# Tuning a nanobody against a Bacillota cupin

The target, a cupin type-2 domain-containing protein from Bacillota: MAASVVGKLNAQYAKFFIGDSYLEPLSKKVGLANVTFKPGTRNNWHIHHAKENGGQLLICIGGQGIYKEWGKPAILLKKGMVIEIPANVKHYHGATKDSYFAHLAMEIPGTEPSNEWLEEVNDEAYLKDNEEILKEE

The starting nanobody: EVQLVESGGGLVQPGGSLRLSCAASGYLSRFPMVGWYRQAPGKGREFVAAITSRGTANYADSVKGRFTISRDNSKNTVYLQMNSLRAEDTAVYYCAAEKELYSVYSYWGQGTQVTVSS

A model of the two together, with the target as the first chain:
């Protein structure tokens, strides 16, 4: 049984996040990392491009998170959930407004992968998504 | 299995310029992030600048407006143009590449010395 590792401030990706996040790579052999978001923190809209396969696997390990694909309803994320983020789809994820969120991340193998970071998820849109997912609690 | 080799360091006066190069033995454009870090004597390693595979650059506040990171895919090389150099920029500069998203720089070069002194 391994405890969640918060890691260091995510300086290298800070431009693509609103709020503070923390990053801890968990292996030198497998591309597996823990990502922790403070309450209110989320990444920008972004796309995991791939010619074939690809995408990103999230394994939720703590707190409450939000996941949203462009044009679809947001989803509340809780410990134990596994999300396969499809390649070539504009999406964002992060903590809910009042909770931290932690997840493991692993790149799903694909051909010609790349990552495209897009615009910030503004406060109005983010809070609306929070209201929608949390009112069902 | 990817080697990164830095070059272009040296001695320069305050206000001067240097251009660092980072040549990769592998296919550099496949990495989500390639960047530069620096380490002054007795201090920890410090983020300087990074560029994504699609060309988006990010900079530490201490170097914004003075340093520019760029890439040349045809030469499999990333550059750091350093202008308006100051004494506090003196450090060993390391190139680093992130093997996979969030893998946090799986490959590091051996460094190139930059000394800013009058």
């Amino acid at each position: 049984m391994a405890a969640s590792v918060v890691g260091k401030l995510n300086a290298q990706y800070a431009k693509f996040f609103i709020g503070d996040s923390y990053l801890e790579p968990l292996s030198k052999k497998v591309g597996l990392a823990n990502v922790t978001f403070k309450p209110g923190t989320r990444n920008n809209w972004h796309i995991h491009h791939a010619k074939e396969n690809g995408g990103q696997l999230l394994i939720c390990i703590g707190g409450q998170g939000i996941y949203k694909e462009w044009g679809k309803p947001a989803i509340l994320l809780k410990k134990g959930m596994v999300i396969e983020i499809p390649a070539n789809v504009k999406h964002y994820h992060g903590a809910t407004k009042d909770s931290y969120f932690a997840h493991l991340a692993m790149e799903i193998p694909g051909t010609e992968p790349s990552n495209e970071w897009l615009e910030e998820v503004n406060d109005e849109a983010y809070l609306k998504d929070n209201e929608e997912i949390l009112k069902e609690e | 299995e990817v080697q990164l080799v830095e070059s272009g360091g040296g001695l320069v006066q305050p206000g001067g310029s240097l251009r660092l190069s980072c040549a990769a033995s592998g296919y550099l454009s496949r990495f989500p992030m390639v960047g530069w870090y620096r380490q002054a004597p007795g201090k920890g390693r410090e983020f300087v600048a990074a560029i994504t595979s699609r060309g988006t650059a990010n900079y530490a506040d201490s170097v914004k407006g003075r340093f520019t990171i760029s890439r040349d895919n045809s030469k499999n090389t990333v550059y750091l143009q350093m202008n308006s150099l100051r004494a506090e920029d003196t450090a060993v500069y390391y190139c680093a590449a992130e093997k996979e998203l969030y893998s946090v720089y799986s490959y590091w070069g051996q460094g190139t010395q930059v000394t800013v002194s009058s």

The site combined a target loop rich in aromatic residues (Tyr13, Phe16, Phe17), hydrophobic strand residues such as Leu23, Pro25 and Val35, a loop from Ser27 to Gly31, and a more polar region around Glu107 and Asn115. The nanobody began with CDR2 against target Lys15 and Phe16, and CDR3 gathered around target Tyr13.

No experiment backs the structures or binding outcomes here; all are computed predictions. Every change was made to the nanobody, and numbering is sequential along each chain rather than by an antibody scheme.

## 1. Arg54Lys and Leu101Asp

With Arg54Lys and Leu101Asp, the design ranked far lower than the start. Arg54 in CDR2 had hydrogen-bonded to target Ser114 and rested against Glu116, while Leu101 in CDR3 had met target Tyr13 and Asn115. The variant could not be placed reliably. Replacing a hydrophobic contact with a charge may have been costly, but the two changes were not tested separately.

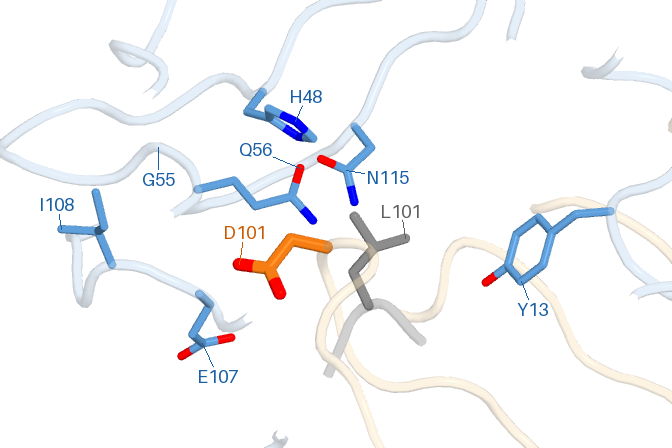
Leu101Asp, with the old side chain gray, the new one orange, and target residues including Tyr13, Glu107 and Asn115 blue. Here and below, any dashes link polar atoms that lie close in one sampled model; only those that persist from model to model count as bonds in the text.

## 2. Ser53Arg and Tyr102Phe

Ser53Arg with Tyr102Phe gave weaker predicted binding, so the start remained the current lead. Ser53 in CDR2 had only grazed the target, whereas Tyr102 in CDR3 had lain against target Tyr13, Leu23 and Val35. No trustworthy complex emerged to show whether the added arginine or the missing hydroxyl was responsible.

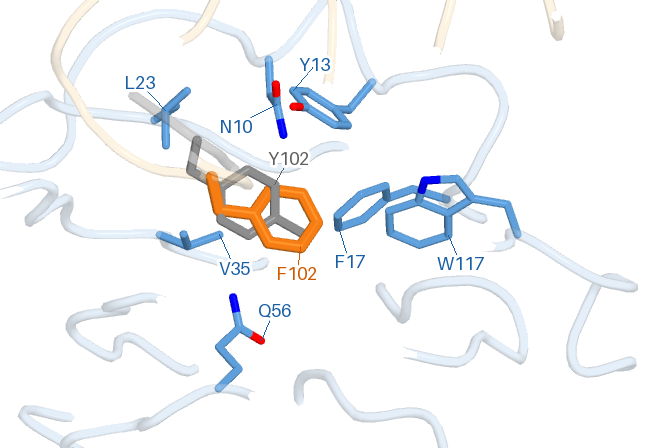
Tyr102Phe among target residues including Tyr13, Leu23 and Val35.

## 3. Glu100Tyr and Ser103Gly

Two CDR3 changes, Glu100Tyr and Ser103Gly, together ranked higher and were carried forward. Glu100 had sat near target Glu107, placing two negative charges side by side. Tyr100 instead covered target Val30 and Gly31 and hydrogen-bonded to the backbone of Lys28 and Lys29. Position 103 made little contact in either form.

Binder Tyr102 also gained a backbone hydrogen bond to target Tyr13 and a contact with Phe17. Trading repulsion for packing is a plausible explanation, though the glycine may have contributed.

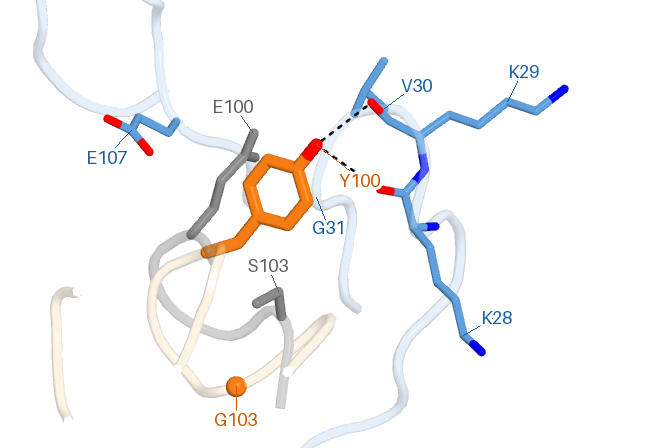
Glu100Tyr and Ser103Gly, with target Lys28 through Gly31 and Glu107.

## 4. Val104Ala

Val104Ala strengthened predicted binding, and this design became the current lead. The CDR3 valine had touched target Pro25, Gly31 and Leu32, and alanine kept the last two. Binder Tyr100 lost its hydrogen bonds to the target backbone, so the contacts alone do not explain the gain. Perhaps a smaller side chain let the loop settle more comfortably.

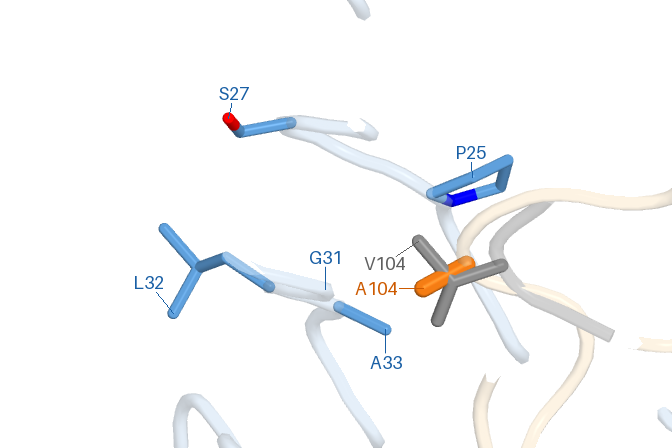
Val104Ala beside target residues including Pro25, Gly31 and Leu32.

## 5. Thr56Tyr and Leu101Phe

Pairing Thr56Tyr with Leu101Phe put the design far below the current lead. In CDR2, Thr56 had contacted target Lys15 and Phe16, but tyrosine kept only Phe16. Phe101 retained leucine's partners, added target His48, Gln56 and Trp117, and made a backbone hydrogen bond to Glu107. Extra contacts thus did not guarantee a better design, and either enlarged side chain could have been the problem.

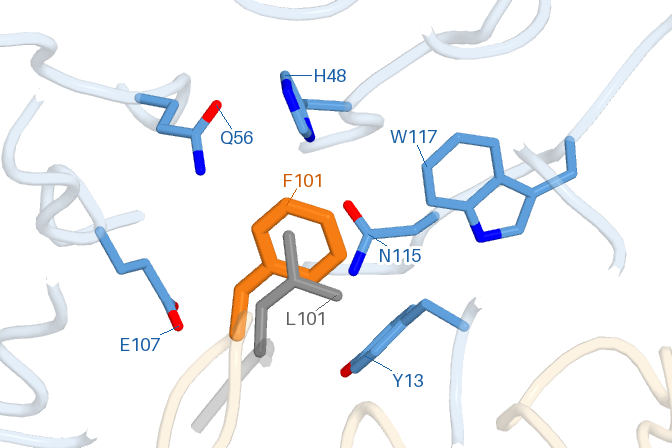
Leu101Phe with target residues including Tyr13, His48, Gln56 and Trp117.

## 6. Asn58Tyr and Leu101Phe

Predicted binding was much weaker with Asn58Tyr and Leu101Phe. Asn58 in CDR2 had hydrogen-bonded to the backbone of target Ala11 and Gln12. The nanobody now shifted, bringing Tyr58 to target Phe16 and Trp117, and Phe101 to target Glu107. Framework Phe47 lost its hold on target Ala11 and Gln12. The small amide may have helped set the binding orientation, although Leu101Phe, shared with the previous design, was also suspect.

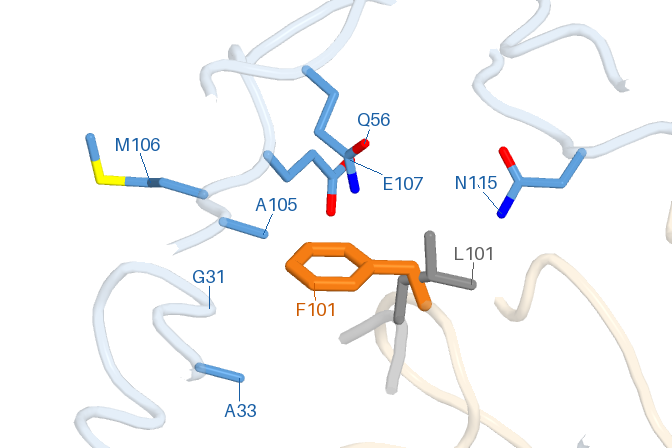
Leu101Phe with target residues including Gln56, Glu107 and Asn115.

## 7. Tyr105Gly and Ser106Gly

The design carrying Tyr105Gly and Ser106Gly ranked higher and took over as the current lead. Late in CDR3, Tyr105 had leaned on target Lys28, and Ser106 had no consistent partner. Gly105 now formed a backbone-to-backbone hydrogen bond with target Ser27, and the Gly106 backbone bonded to target Lys28.

Elsewhere, binder Arg30 reached target Glu112, and binder Tyr100 met target Glu107. Glycine allows unusual backbone angles and close approach, which probably helped the main chain engage this target loop.

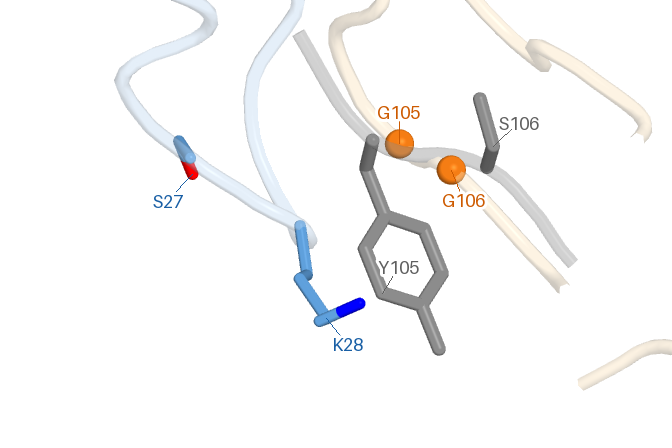
Tyr105Gly and Ser106Gly next to target Ser27 and Lys28.

## 8. Gly105Phe

Gly105Phe alone ranked far lower. The backbone bond to target Ser27 disappeared, and the new ring merely brushed target Gln12. Binder Glu98 also lost its hydrogen bond to Gln12. This single change suggested that position 105 served the interface through its backbone, and that a large side chain interfered.

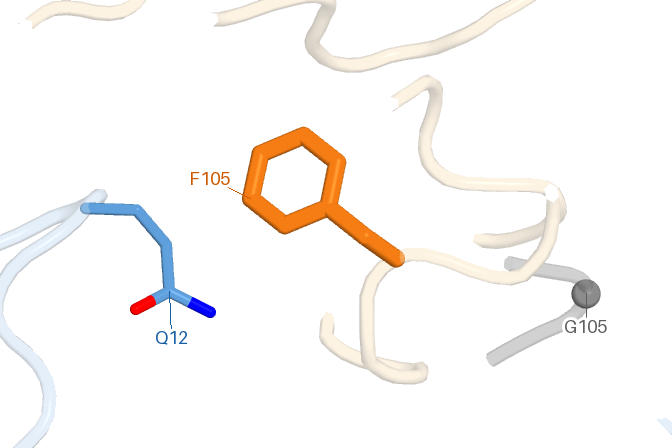
Gly105Phe and target Gln12, with the previous binder superimposed on the new pose.

## 9. Tyr100Pro

After Tyr100Pro, predicted binding was far weaker. The tyrosine had rested on target Val30, Gly31 and Glu107, and the proline variant had no dependable placement. Proline removes the aromatic ring, restricts the backbone and lacks an amide hydrogen, any of which might have unsettled CDR3.

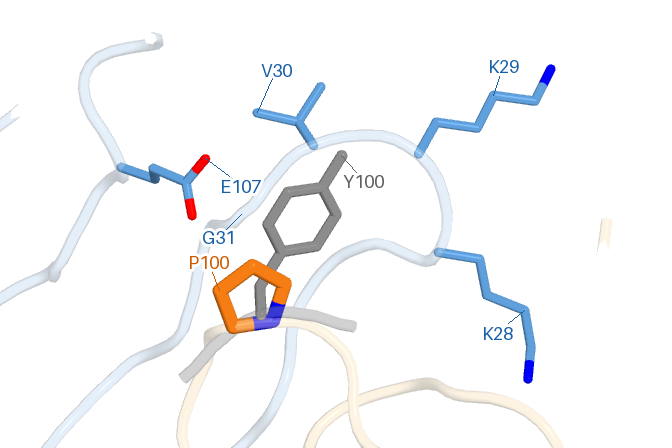
Tyr100Pro overlaid on the earlier design's pose, with target Lys28 through Gly31 and Glu107.

## 10. Gly103Ser and Ala104Tyr

Gly103Ser plus Ala104Tyr dropped the design far down the ranking. Position 103 still hardly met the target. Position 104 exchanged alanine's contact with target Gly31 for tyrosine's with Gln12 and Pro25, and binder Tyr102 lost target Phe17. Bulk at 104 may have displaced the loop, in keeping with alanine outranking valine, but the serine's role was not isolated.

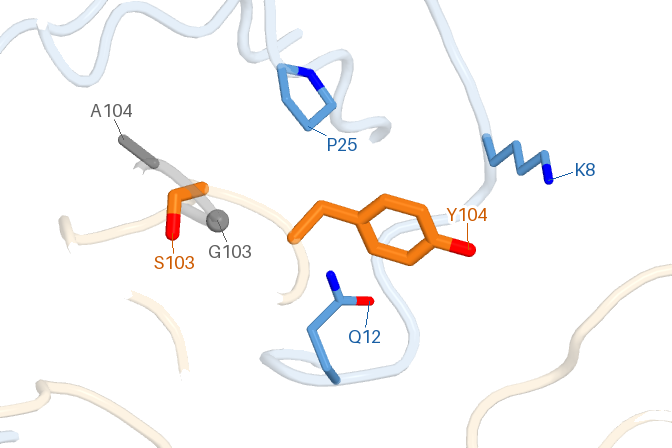
Ala104Tyr and Gly103Ser with target Lys8, Gln12 and Pro25, the previous binder superimposed on the new pose.

## 11. Tyr100Gly

Tyr100Gly left predicted binding much weaker than the current lead's. Of tyrosine's contacts with target Val30, Gly31 and Glu107, only a faint touch on Gly31 survived. The bond from binder Gly106 to target Lys28 went too. Unlike position 105, this position seemed to need a substantial side chain.

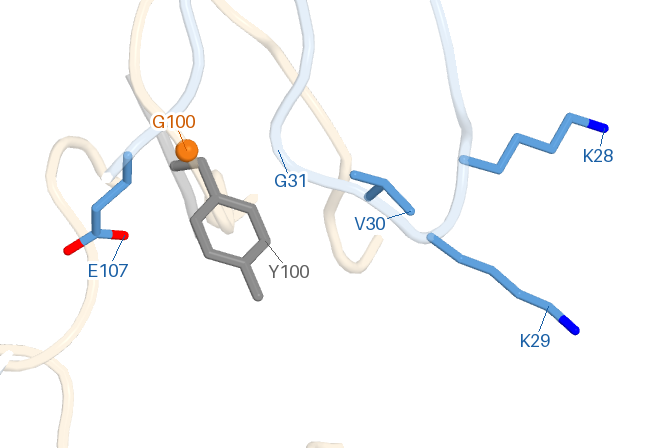
Tyr100Gly facing target Lys28 through Gly31 and Glu107.

## 12. Tyr100Glu

Restoring the starting residue with Tyr100Glu ranked far lower. The ring's packing was gone, and a carboxylate again lay near target Glu107. Because binder Gly103 stayed in place, this isolated the value of Tyr100 in the current lead. Repulsion probably contributed, but uncharged glycine and proline had also fared badly, pointing to the lost ring as the common cause.

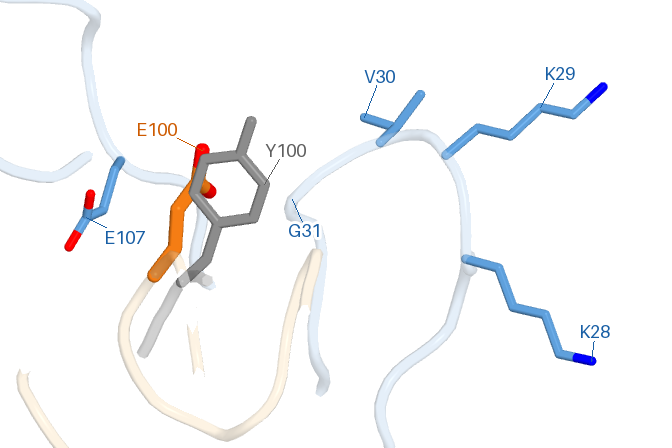
Tyr100Glu alongside target Lys28 through Gly31 and Glu107.

## 13. Arg30Tyr

Arg30Tyr left the ranking about unchanged and was not kept. This CDR1 arginine had lain against target Glu112, and tyrosine touched both Glu112 and Pro113. The positive charge appeared dispensable here, since a large neutral side chain did about as well.

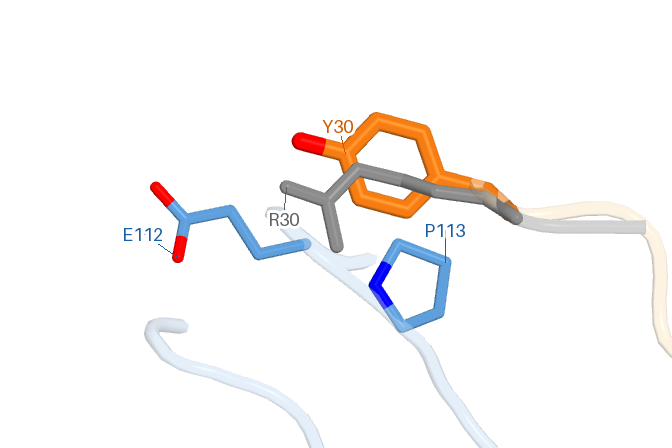
Arg30Tyr beside target Glu112 and Pro113.

## 14. Leu101Tyr and Tyr102Val

Leu101Tyr combined with Tyr102Val greatly weakened predicted binding. Tyr102 had nestled among target Tyr13, Phe17, Leu23, Val35, Ala105 and Trp117, with a backbone hydrogen bond to Tyr13. Valine kept only Ala105 from that group and lay toward target Gly31, Gln56, Met106 and Glu107.

Tyr101 also left Tyr13, settling against target Glu107 and Pro113 through Asn115. The new contacts apparently could not make up for leaving the aromatic cluster.

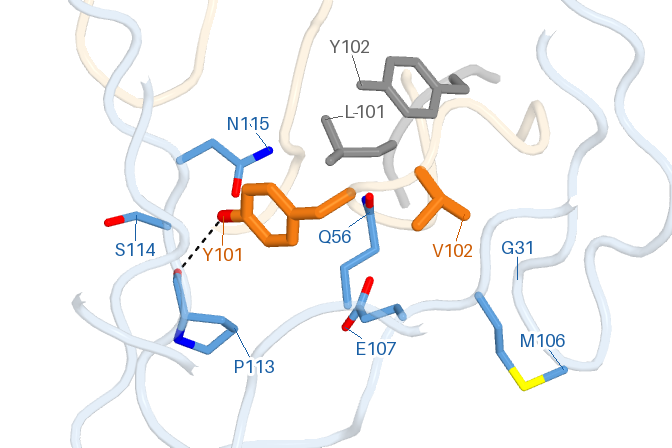
Tyr102Val and Leu101Tyr with target residues including Gly31, Glu107 and Pro113, the previous binder superimposed on the new pose.

## 15. Ala104Pro

With Ala104Pro, the design ranked far below the current lead. Proline contacted target Pro25 and Lys28 in place of Gly31, and neighbouring binder Gly105 lost its backbone bond to target Ser27. The rigid ring likely prevented the loop shape that this bond required.

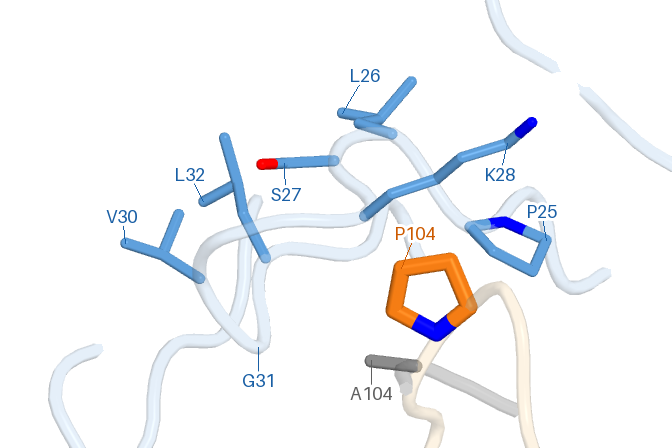
Ala104Pro with target residues including Pro25, Ser27, Lys28 and Gly31.

## What this target wants from a binder

The best overall was design 7, carrying Glu100Tyr, Ser103Gly, Val104Ala, Tyr105Gly and Ser106Gly. It ranked far higher than the start, with a confidently predicted interface.

Its sequence: EVQLVESGGGLVQPGGSLRLSCAASGYLSRFPMVGWYRQAPGKGREFVAAITSRGTANYADSVKGRFTISRDNSKNTVYLQMNSLRAEDTAVYYCAAEKYLYGAGGYWGQGTQVTVSS

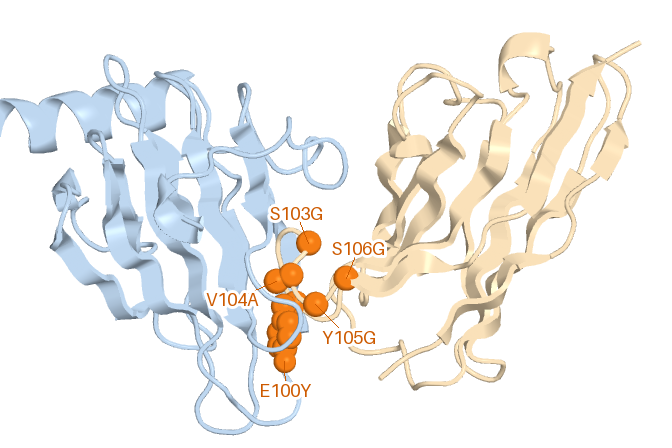
The whole final complex, with the target pale blue, the binder pale orange and side chains that differ from the start as orange spheres.

The predictions favor a CDR3 with large packing side chains followed by small residues. Tyr100 covers target Val30, Gly31 and Glu107, Leu101 meets target Tyr13 and Asn115, and Tyr102 sits in the hydrophobic cluster around target Tyr13, Phe17 and Trp117. Gly-Ala-Gly-Gly at 103 to 106 then appears to let the backbone bond to target Ser27 and Lys28.

Supporting contacts come from binder Met33 on target Tyr13, binder Phe47 and Asn58 at target Ala11 and Gln12, and binder Thr52 and Thr56 on target Phe16. Binder Glu98 adds hydrogen bonds to target Gln12 and Tyr13, while binder position 30 accepts arginine or tyrosine.

On the binder, the predictions argue against glutamate, glycine or proline at 100, bulk or proline at 104, and a large ring at 105. Replacing Leu101 or Tyr102 also looks risky, though those changes were only tried alongside others.